# Minibinder substitutions against a Shewanella methyltransferase

The target is methylated-DNA--protein-cysteine methyltransferase from Shewanella.

Target sequence: MSTTELILGNNPVAMASKSLATATGTLWLTASEKGLCSLRPIAPEKAYPAIETAAFAEAERWLQLAAEQLAQYFAGERQQFSVPLAPQGTAFQQAVWQQLLQIPFGQTASYGELAASMGKPTAARAVGAANGANKIAIIIPCHRVIGKQGSLTGYAWGLKMKQQLLTIEQS

Starting binder: NEEIRIALAADQRIFQRLEKVRDRLIDRIAEVIASGGKGADEREARLERKLVRVIKRLRPAAERILEYEERLAQ

Computed backbone of the complex, before any changes:
Amino acid sequence: MSTTELILGNNPVAMASKSLATATGTLWLTASEKGLCSLRPIAPEKAYPAIETAAFAEAERWLQLAAEQLAQYFAGERQQFSVPLAPQGTAFQQAVWQQLLQIPFGQTASYGELAASMGKPTAARAVGAANGANKIAIIIPCHRVIGKQGSLTGYAWGLKMKQQLLTIEQS
Amino acid sequence: NEEIRIALAADQRIFQRLEKVRDRLIDRIAEVIASGGKGADEREARLERKLVRVIKRLRPAAERILEYEERLAQ
């Protein structure tokens, strides 16, 4: 059984979106034909009209799969995701996100531990900023990072959402 | 509700612009750390101060966007 794949490099822009009502509020997903591009509590700036292409149909399949897996996660029925992830980001950001995916459900790591695992122990502050710049909340588990190392970014979507997600993962 | 939509659109543009600046700063900091050399600590510190200022602007913009979207959903 596959685990979710973070697609590295220069990813295409999103071409489809979907909203999802959850216990933490409305979440907005966007996707390209390669996978999920973003998952955030704010709506995308532009509308994504439907088009009759295979690429759009594939993007919609990724949105539907992600929504199903998120519903299972919020119901306590899923701990791991398998939807492919294709977020745009710098190489450093994507490297940090790839390390975040290694933090298991129900566990946490510090910024310093994350930086050390990347072989860059002096980079904790940049790692923290990239963690806060996460494009795909929940599935790339930036909420699992805790720390005292000058929390430059904190949790991008507020401590309330972070606490809600950690509570789900402790049940 | 037209006033809220105008304000929402304005804050969305600000947020998107600030995100691009933040991402560029993250990349520059990572590059400075990787290259090392004389003056790297001072350059990193300057970039980190800029990054903090950008992040301080991002959070209120995101909070306003979320508040406006909630109002429009009512």
């Amino acid at each position: 059984m596959s685990t979710t794949e973070l697609i590295l490099g220069n990813n295409p822009v999103a071409m489809a979106s979907k909203s999802l009502a959850t216990a933490t509020g409305t979440l907005w997903l966007t996707a390209s034909e390669k996978g999920l591009c973003s998952l955030r509590p704010i709506a995308p700036e532009k509308a994504y009209p439907a088009i009759e292409t295979a690429a759009f149909a594939e993007a919609e399949r990724w949105l539907q799969l992600a929504a199903e897996q998120l519903a299972q996660y919020f119901a306590g029925e899923r701990q791991q995701f398998s939807v492919p992830l294709a977020p745009q980001g710098t190489a450093f950001q994507q490297a940090v996100w790839q390390q975040l995916l290694q933090i298991p459900f129900g566990q946490t790591a510090s910024y310093g531990e994350l930086a050390a695992s990347m072989g860059k122990p002096t980079a904790a502050r940049a790692v923290g900023a990239a963690n806060g710049a996460n494009k795909i909340a929940i599935i790339i588990p930036c909420h699992r990072v805790i720390g005292k190392q000058g929390s430059l970014t904190g949790y991008a979507w507020g401590l309330k959402m972070k606490q809600q997600l950690l509570t789900i993962e402790q049940s | 509700n037209e006033e809220i939509r105008i304000a929402l659109a304005a804050d969305q543009r600000i947020f998107q612009r600030l995100e691009k600046v933040r991402d560029r700063l993250i990349d520059r900091i990572a590059e400075v750390i990787a290259s090392g050399g004389k003056g790297a600590d001072e350059r990193e510190a300057r970039l980190e101060r800029k990054l903090v200022r950008v992040i301080k602007r991002l959070r209120p913009a995101a909070e306003r966007i979320l508040e406006y979207e909630e109002r429009l959903a009512q």

All structures and binding effects described here are predicted by computation rather than measured in the laboratory.

## Q16A/E69Q

The Q16A/E69Q variant is predicted to engage the target more strongly than the parent (the best design so far, here the starting binder). On binder helix 2, E69 hydrogen-bonds to the backbone of target A43. Q69 keeps that bond and adds one to the backbone of P41, plausibly because an amide can donate hydrogen bonds where a carboxylate cannot.

On helix 1, A16 gives up most of the packing against target E45, and binder Q12 gains a bond to the A43 backbone. Binder V52 and I55 lose contact with target L152. Neither substitution is tested alone, and both carry forward into the new parent.

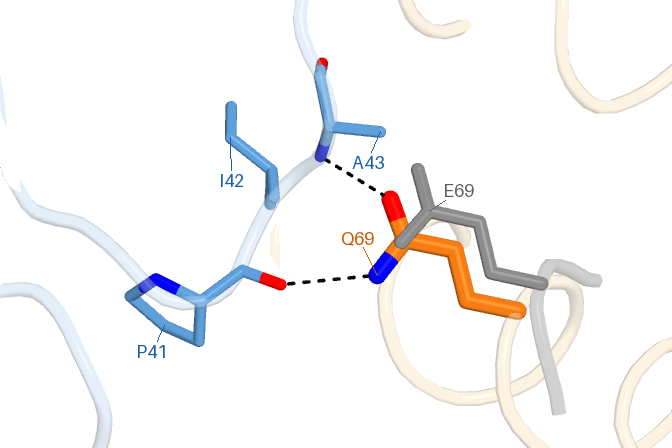
E69Q beside target P41, I42 and A43, with the old side chain gray, the new one orange and target residues blue. Throughout, dashed lines are the polar contacts of just the one model drawn; the discussion ignores those that don't recur across predictions.

## R22D/R59L

Predicted affinity of the R22D/R59L variant is far lower than the parent's, and no reliable binding pose emerges. Binder R22, on helix 1, lies against target A133, while R59, on helix 2, has no consistent partner. Aspartate may be too short to replace that packing, though the loss of two positive charges could also matter. The parent stands.

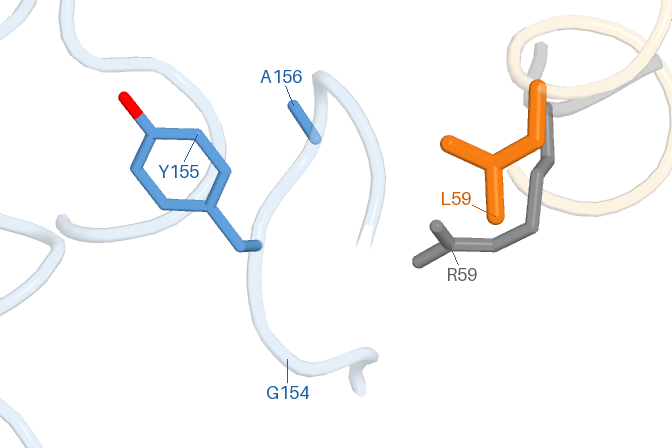
R59L near target G154, Y155 and A156.

## A16L/D27N/Q69R

Modelled binding by A16L/D27N/Q69R trails the parent's by a wide margin, so none of these is kept. Binder L16 restores packing on target E45, and N27 rests on target T90 as the aspartate does. R69 bonds to the backbones of target T26 and P41, giving up A43 and I42. Binder Q12 also leaves A43 and E45 for I42, and L66 picks up target W157. The loss of both bonds to A43 suggests a poorer hold on this loop.

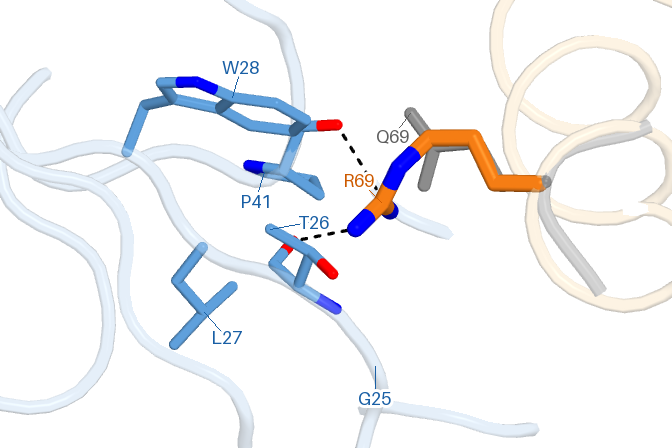
Q69R near target T26, W28 and P41, with the old binder laid onto the new pose.

## Q12E/A30R/R59A

The computed effect of Q12E/A30R/R59A on binding is strongly unfavorable, and the binder adopts a different pose. In the parent, Q12 meets target A43 and E45, and A30 sits against target F92. Now E12 forms a salt bridge with target R125, R30 only grazes G150 and L159, and A59 packs against A129. An acid beside E45 or a bulky arginine beside F92 could each upset the original arrangement. The parent is retained.

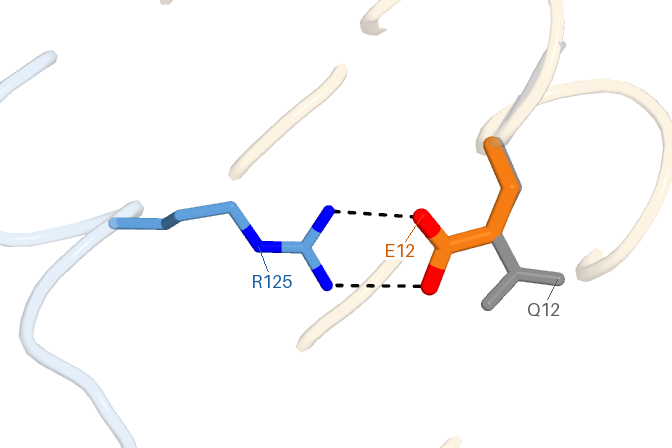
Q12E with target R125, the old binder superimposed on the new pose.

## R22Y/R59Y/Q69L

With R22Y/R59Y/Q69L, the predicted association deteriorates sharply, and the design is set aside. The binder cannot be placed with confidence, so the new contacts are unknown. Leucine cannot make the side-chain hydrogen bonds that Q69 forms with target P41 and A43. A rigid tyrosine may also fit poorly where R22 meets target A133, and both arginines are again missing.

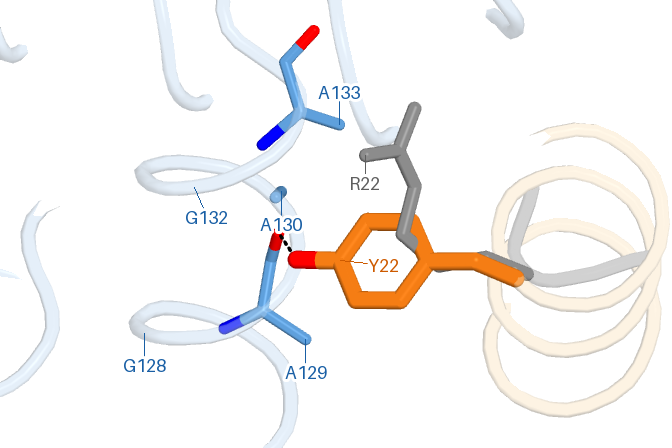
R22Y beside target A129, G132 and A133.

## E19T/D27H/I65T

The E19T/D27H/I65T variant is expected to engage the target much less strongly than the parent, which stays in place. Binder H27 still touches target T90, and T65 still touches target I42, though with a smaller, more polar side chain. The clearest change is on helix 1, where E19 forms a salt bridge with target R40 and the short, neutral T19 finds no lasting partner. That missing charge pair is a likely contributor.

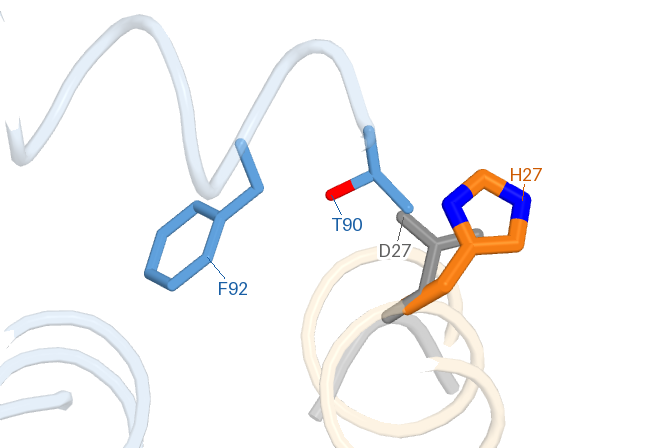
D27H next to target T90 and F92.

## A34D/E48W/A62Q

The A34D/E48W/A62Q variant's predicted affinity is higher than the parent's. On helix 1, D34 forms a salt bridge with target K120 where alanine has no steady contact. On helix 2, W48 trades the glutamate's salt bridge with target R125 for packing across R125, A126, A129 and L152, a largely nonpolar surface that suits a broad ring. Q62 bonds to the backbone of target A156 and lies against W157, which A62 only brushes.

Elsewhere, binder D27 gains a hydrogen bond to target T90, V52 regains L152, and F15 loses W157. The gain cannot be assigned to one substitution, and all three join the parent.

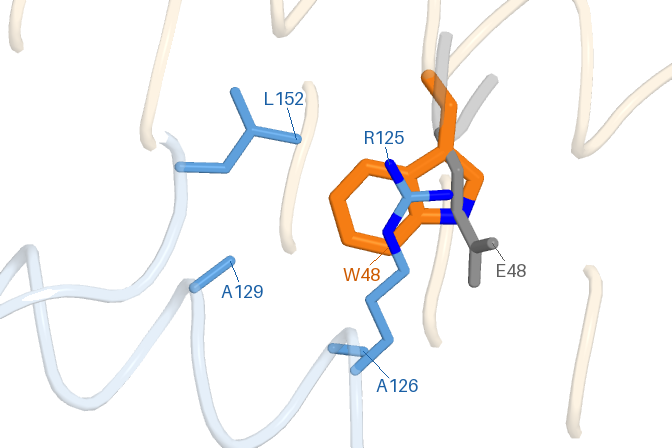
E48W against target R125, A126, A129 and L152.

## I55E/A61V

Predicted binding by I55E/A61V resembles that of the parent. On helix 2, E55 loses the isoleucine's packing against target L152, and binder V52 loses that contact too. Position 61 has no regular partner as either alanine or valine. These contacts with L152 appear dispensable, perhaps because binder W48 also covers it. The parent is unchanged.

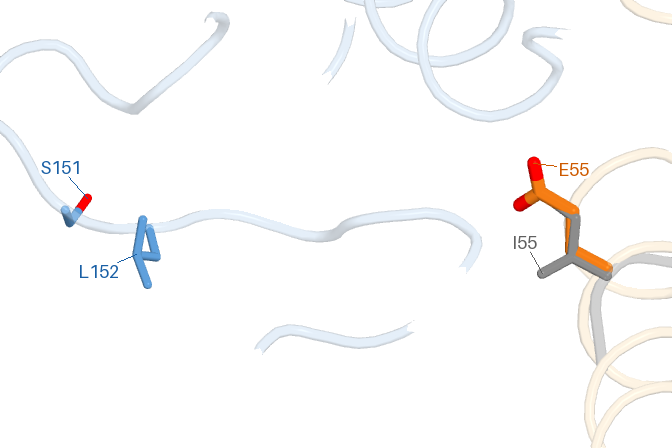
I55E near target S151 and L152.

## F15Y/D34S/Q62E

The modelled effect of F15Y/D34S/Q62E on binding is about neutral, and the parent is kept. Binder Y15 packs against target I42 as phenylalanine does. S34 gives up the salt bridge and only skims target K120, while E62 loses the bond to target A156 but lies against I42 and W157. Neither polar contact seems essential. This hints that W48 matters in the earlier gain, although the new packing could be compensating.

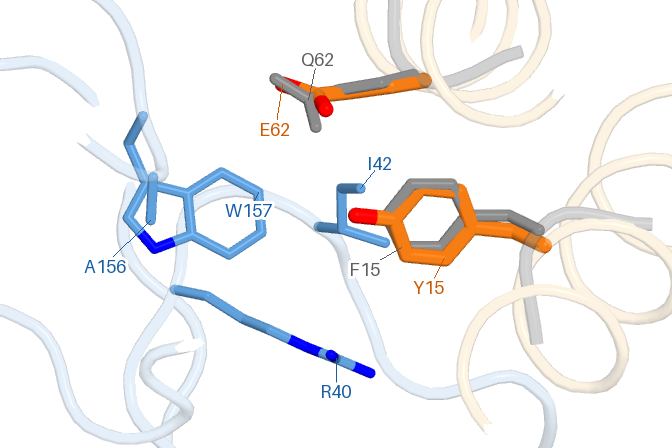
Q62E and F15Y among target R40, I42, A156 and W157.

## R28Q/E67D

With R28Q/E67D, the predicted association holds at about the parent's level. Neither binder position, 28 on helix 1 or 67 on helix 2, keeps contact with the target before or after, which fits the outcome. Binder R59 gains a bond to the backbone of target S151 without evident benefit. Neither substitution is adopted.

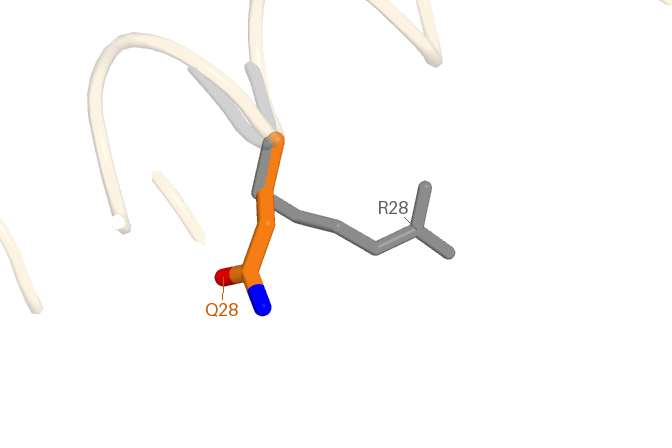
R28Q, with no target residue close enough to be drawn.

## D23E/I55T

The D23E/I55T variant is computed to engage the target far less strongly than the parent, with no dependable pose, and is dropped. Binder D23, on helix 1, hydrogen-bonds to target Q93 and forms a salt bridge with K135. Glutamate keeps the charge, but its extra methylene may misplace the carboxylate. T55 shortens the side chain facing target L152, yet the earlier tolerance of I55E makes D23E the likelier cause.

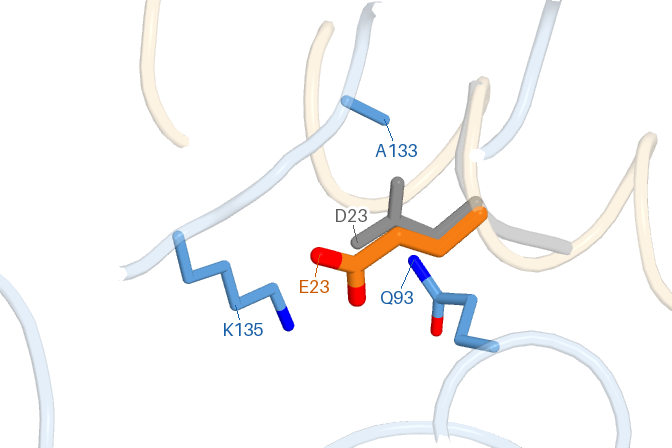
D23E near target Q93, A133 and K135, with the variant laid onto the parent's pose.

## E19A/Q69D

Expected affinity for E19A/Q69D is far below the parent's, and no convincing pose is found. Binder A19 cannot pair with target R40. D69 is shorter than glutamine and lacks its donor group for the backbone of the target's P41–A43 loop. Either loss could account for the result, and the parent remains.

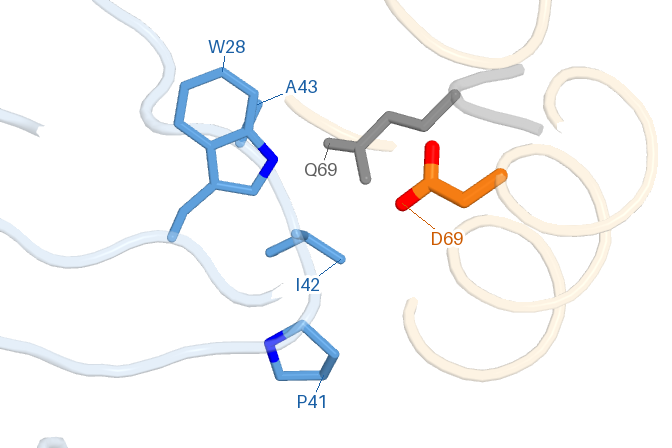
Q69D beside target W28, P41, I42 and A43.

## E19K/D34S/Q62F

Computed binding by E19K/D34S/Q62F falls far behind the parent's, and the pose is uncertain. Binder K19 puts a positive charge where glutamate pairs with target R40. S34 removes the bridge to target K120, and F62 cannot bond to A156. An earlier design tolerates losing both of those contacts, so charge reversal at 19 is the leading suspect, though the bulk of F62 may contribute. Nothing carries forward.

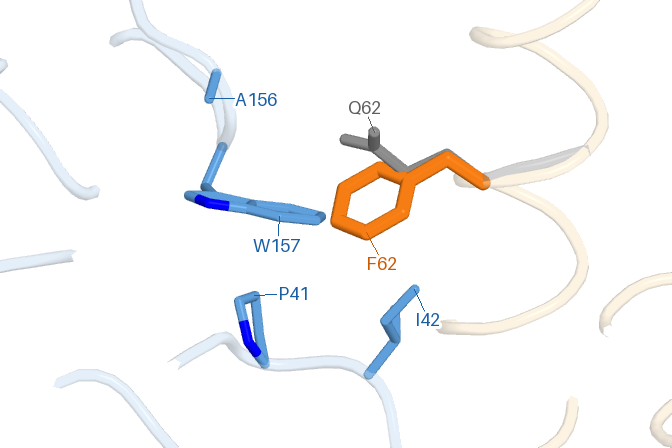
Q62F near target P41, I42, A156 and W157, with the variant placed on the parent's pose.

## R13T/I26V/R59Q

The predicted effect of R13T/I26V/R59Q on binding is unfavorable, so the parent stands. Binder T13 hydrogen-bonds to target E45, which arginine hardly reaches, and Q59 packs against target Y155 where R59 grazes S151. V26, on helix 1, keeps the isoleucine's partners, target F92, A129 and A130. These contacts do not explain the decline, although valine may fill that nonpolar patch less completely.

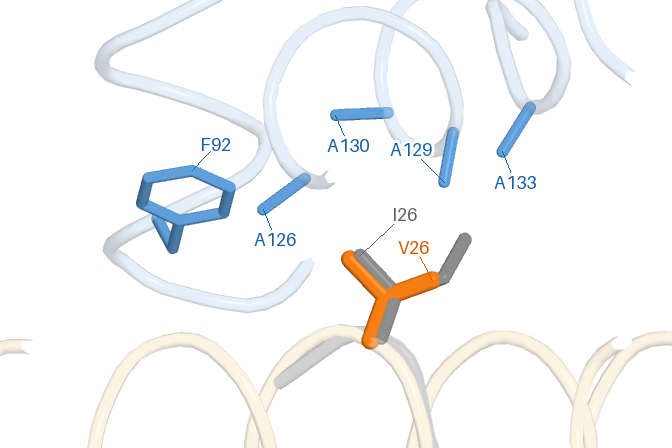
I26V among target F92, A126, A129, A130 and A133.

## R22M/I26Y

With R22M/I26Y, the modelled association weakens greatly, and the pair is discarded. Binder M22 loses the arginine's contact with target A133. Y26 packs against A129 and A133 but leaves F92 and A130, suggesting that the ring is too large for the isoleucine's site. Binder Q12 also loses its contacts with target A43 and E45, and D23 its packing on Q93, so the disturbance extends along helix 1.

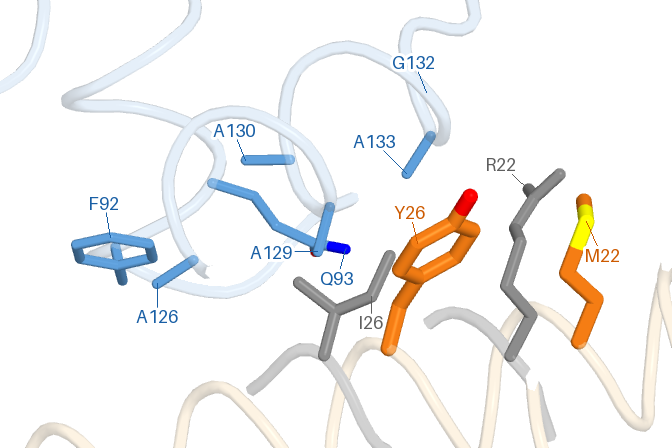
I26Y and R22M near target F92, Q93, A129, A130 and A133.

## D23F/L66M/Q69K

The D23F/L66M/Q69K variant is predicted to engage the target far more weakly than the parent and has no trustworthy pose. Binder F23 can make neither of the aspartate's polar links to target Q93 and K135. M66 replaces a branched leucine lying against target P41 and I42, and K69 may not reproduce the amide's bonds to P41 and A43. Their effects cannot be separated, and none is kept.

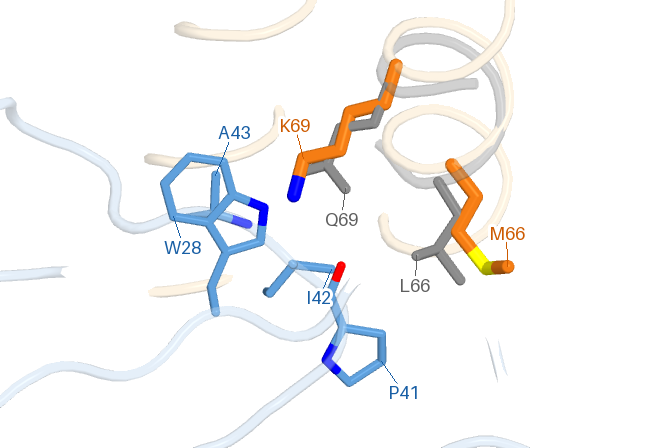
L66M and Q69K near target W28, P41, I42 and A43, with the variant overlaid on the parent's pose.

## E19R/I26L

The computed affinity of E19R/I26L is much lower than the parent's, and its placement is unresolved. Binder R19 would be expected to repel target R40, in keeping with the poor showing of every design that removes E19. L26 stays hydrophobic but branches differently, which may alter the fit against target F92, A129 and A130. The parent is retained.

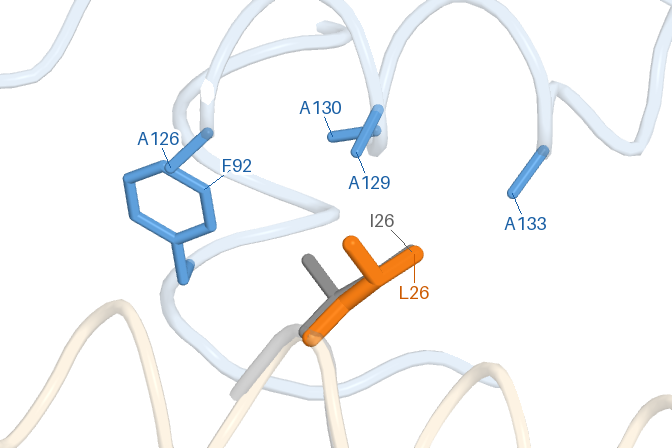
I26L beside target F92, A126, A129, A130 and A133, with the variant laid onto the parent's pose.

## Q16A/A34D/E48W/A62Q/E69Q

The best design overall combines Q16A/E69Q with A34D/E48W/A62Q. Its predicted binding is far better than the starting binder's, and its interface is modelled with confidence.

Final binder: NEEIRIALAADQRIFARLEKVRDRLIDRIAEVIDSGGKGADEREARLWRKLVRVIKRLRPAQERILEYQERLAQ

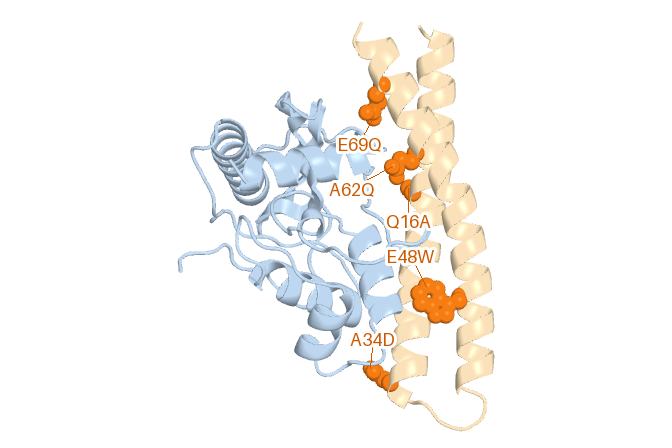
The whole final complex, with the target pale blue, the binder pale orange and the side chains that differ from the start as orange spheres.

## What the target wants from a binder

On binder helix 1, the predictions favor glutamate at 19 opposite target R40, and aspartate at 23 for Q93 and K135. They also favor isoleucine at 26 against F92, A129 and A130, arginine at 22 over A133, aspartate at 27 beside T90, and a small residue at 30 against F92.

On helix 2, they favor tryptophan at 48 across target R125, A126, A129 and L152. The target's P41–E45 loop is best served by neutral amides at binder 12 and 69 for its backbone, with nonpolar packing on I42 from binder 15, 65 and 66. D34 and Q62 add polar contacts to target K120 and A156 but appear replaceable, and binder positions 28, 55, 61 and 67 accept at least one alternative.

The predictions argue against removing or reversing the charge at 19, lengthening the acid at 23, reshaping I26, or putting leucine, aspartate or a basic residue at 69. Every design that replaces R22 or R59 also fares worse, although R59 has little direct contact. All of these preferences are inferred from substitutions made in groups.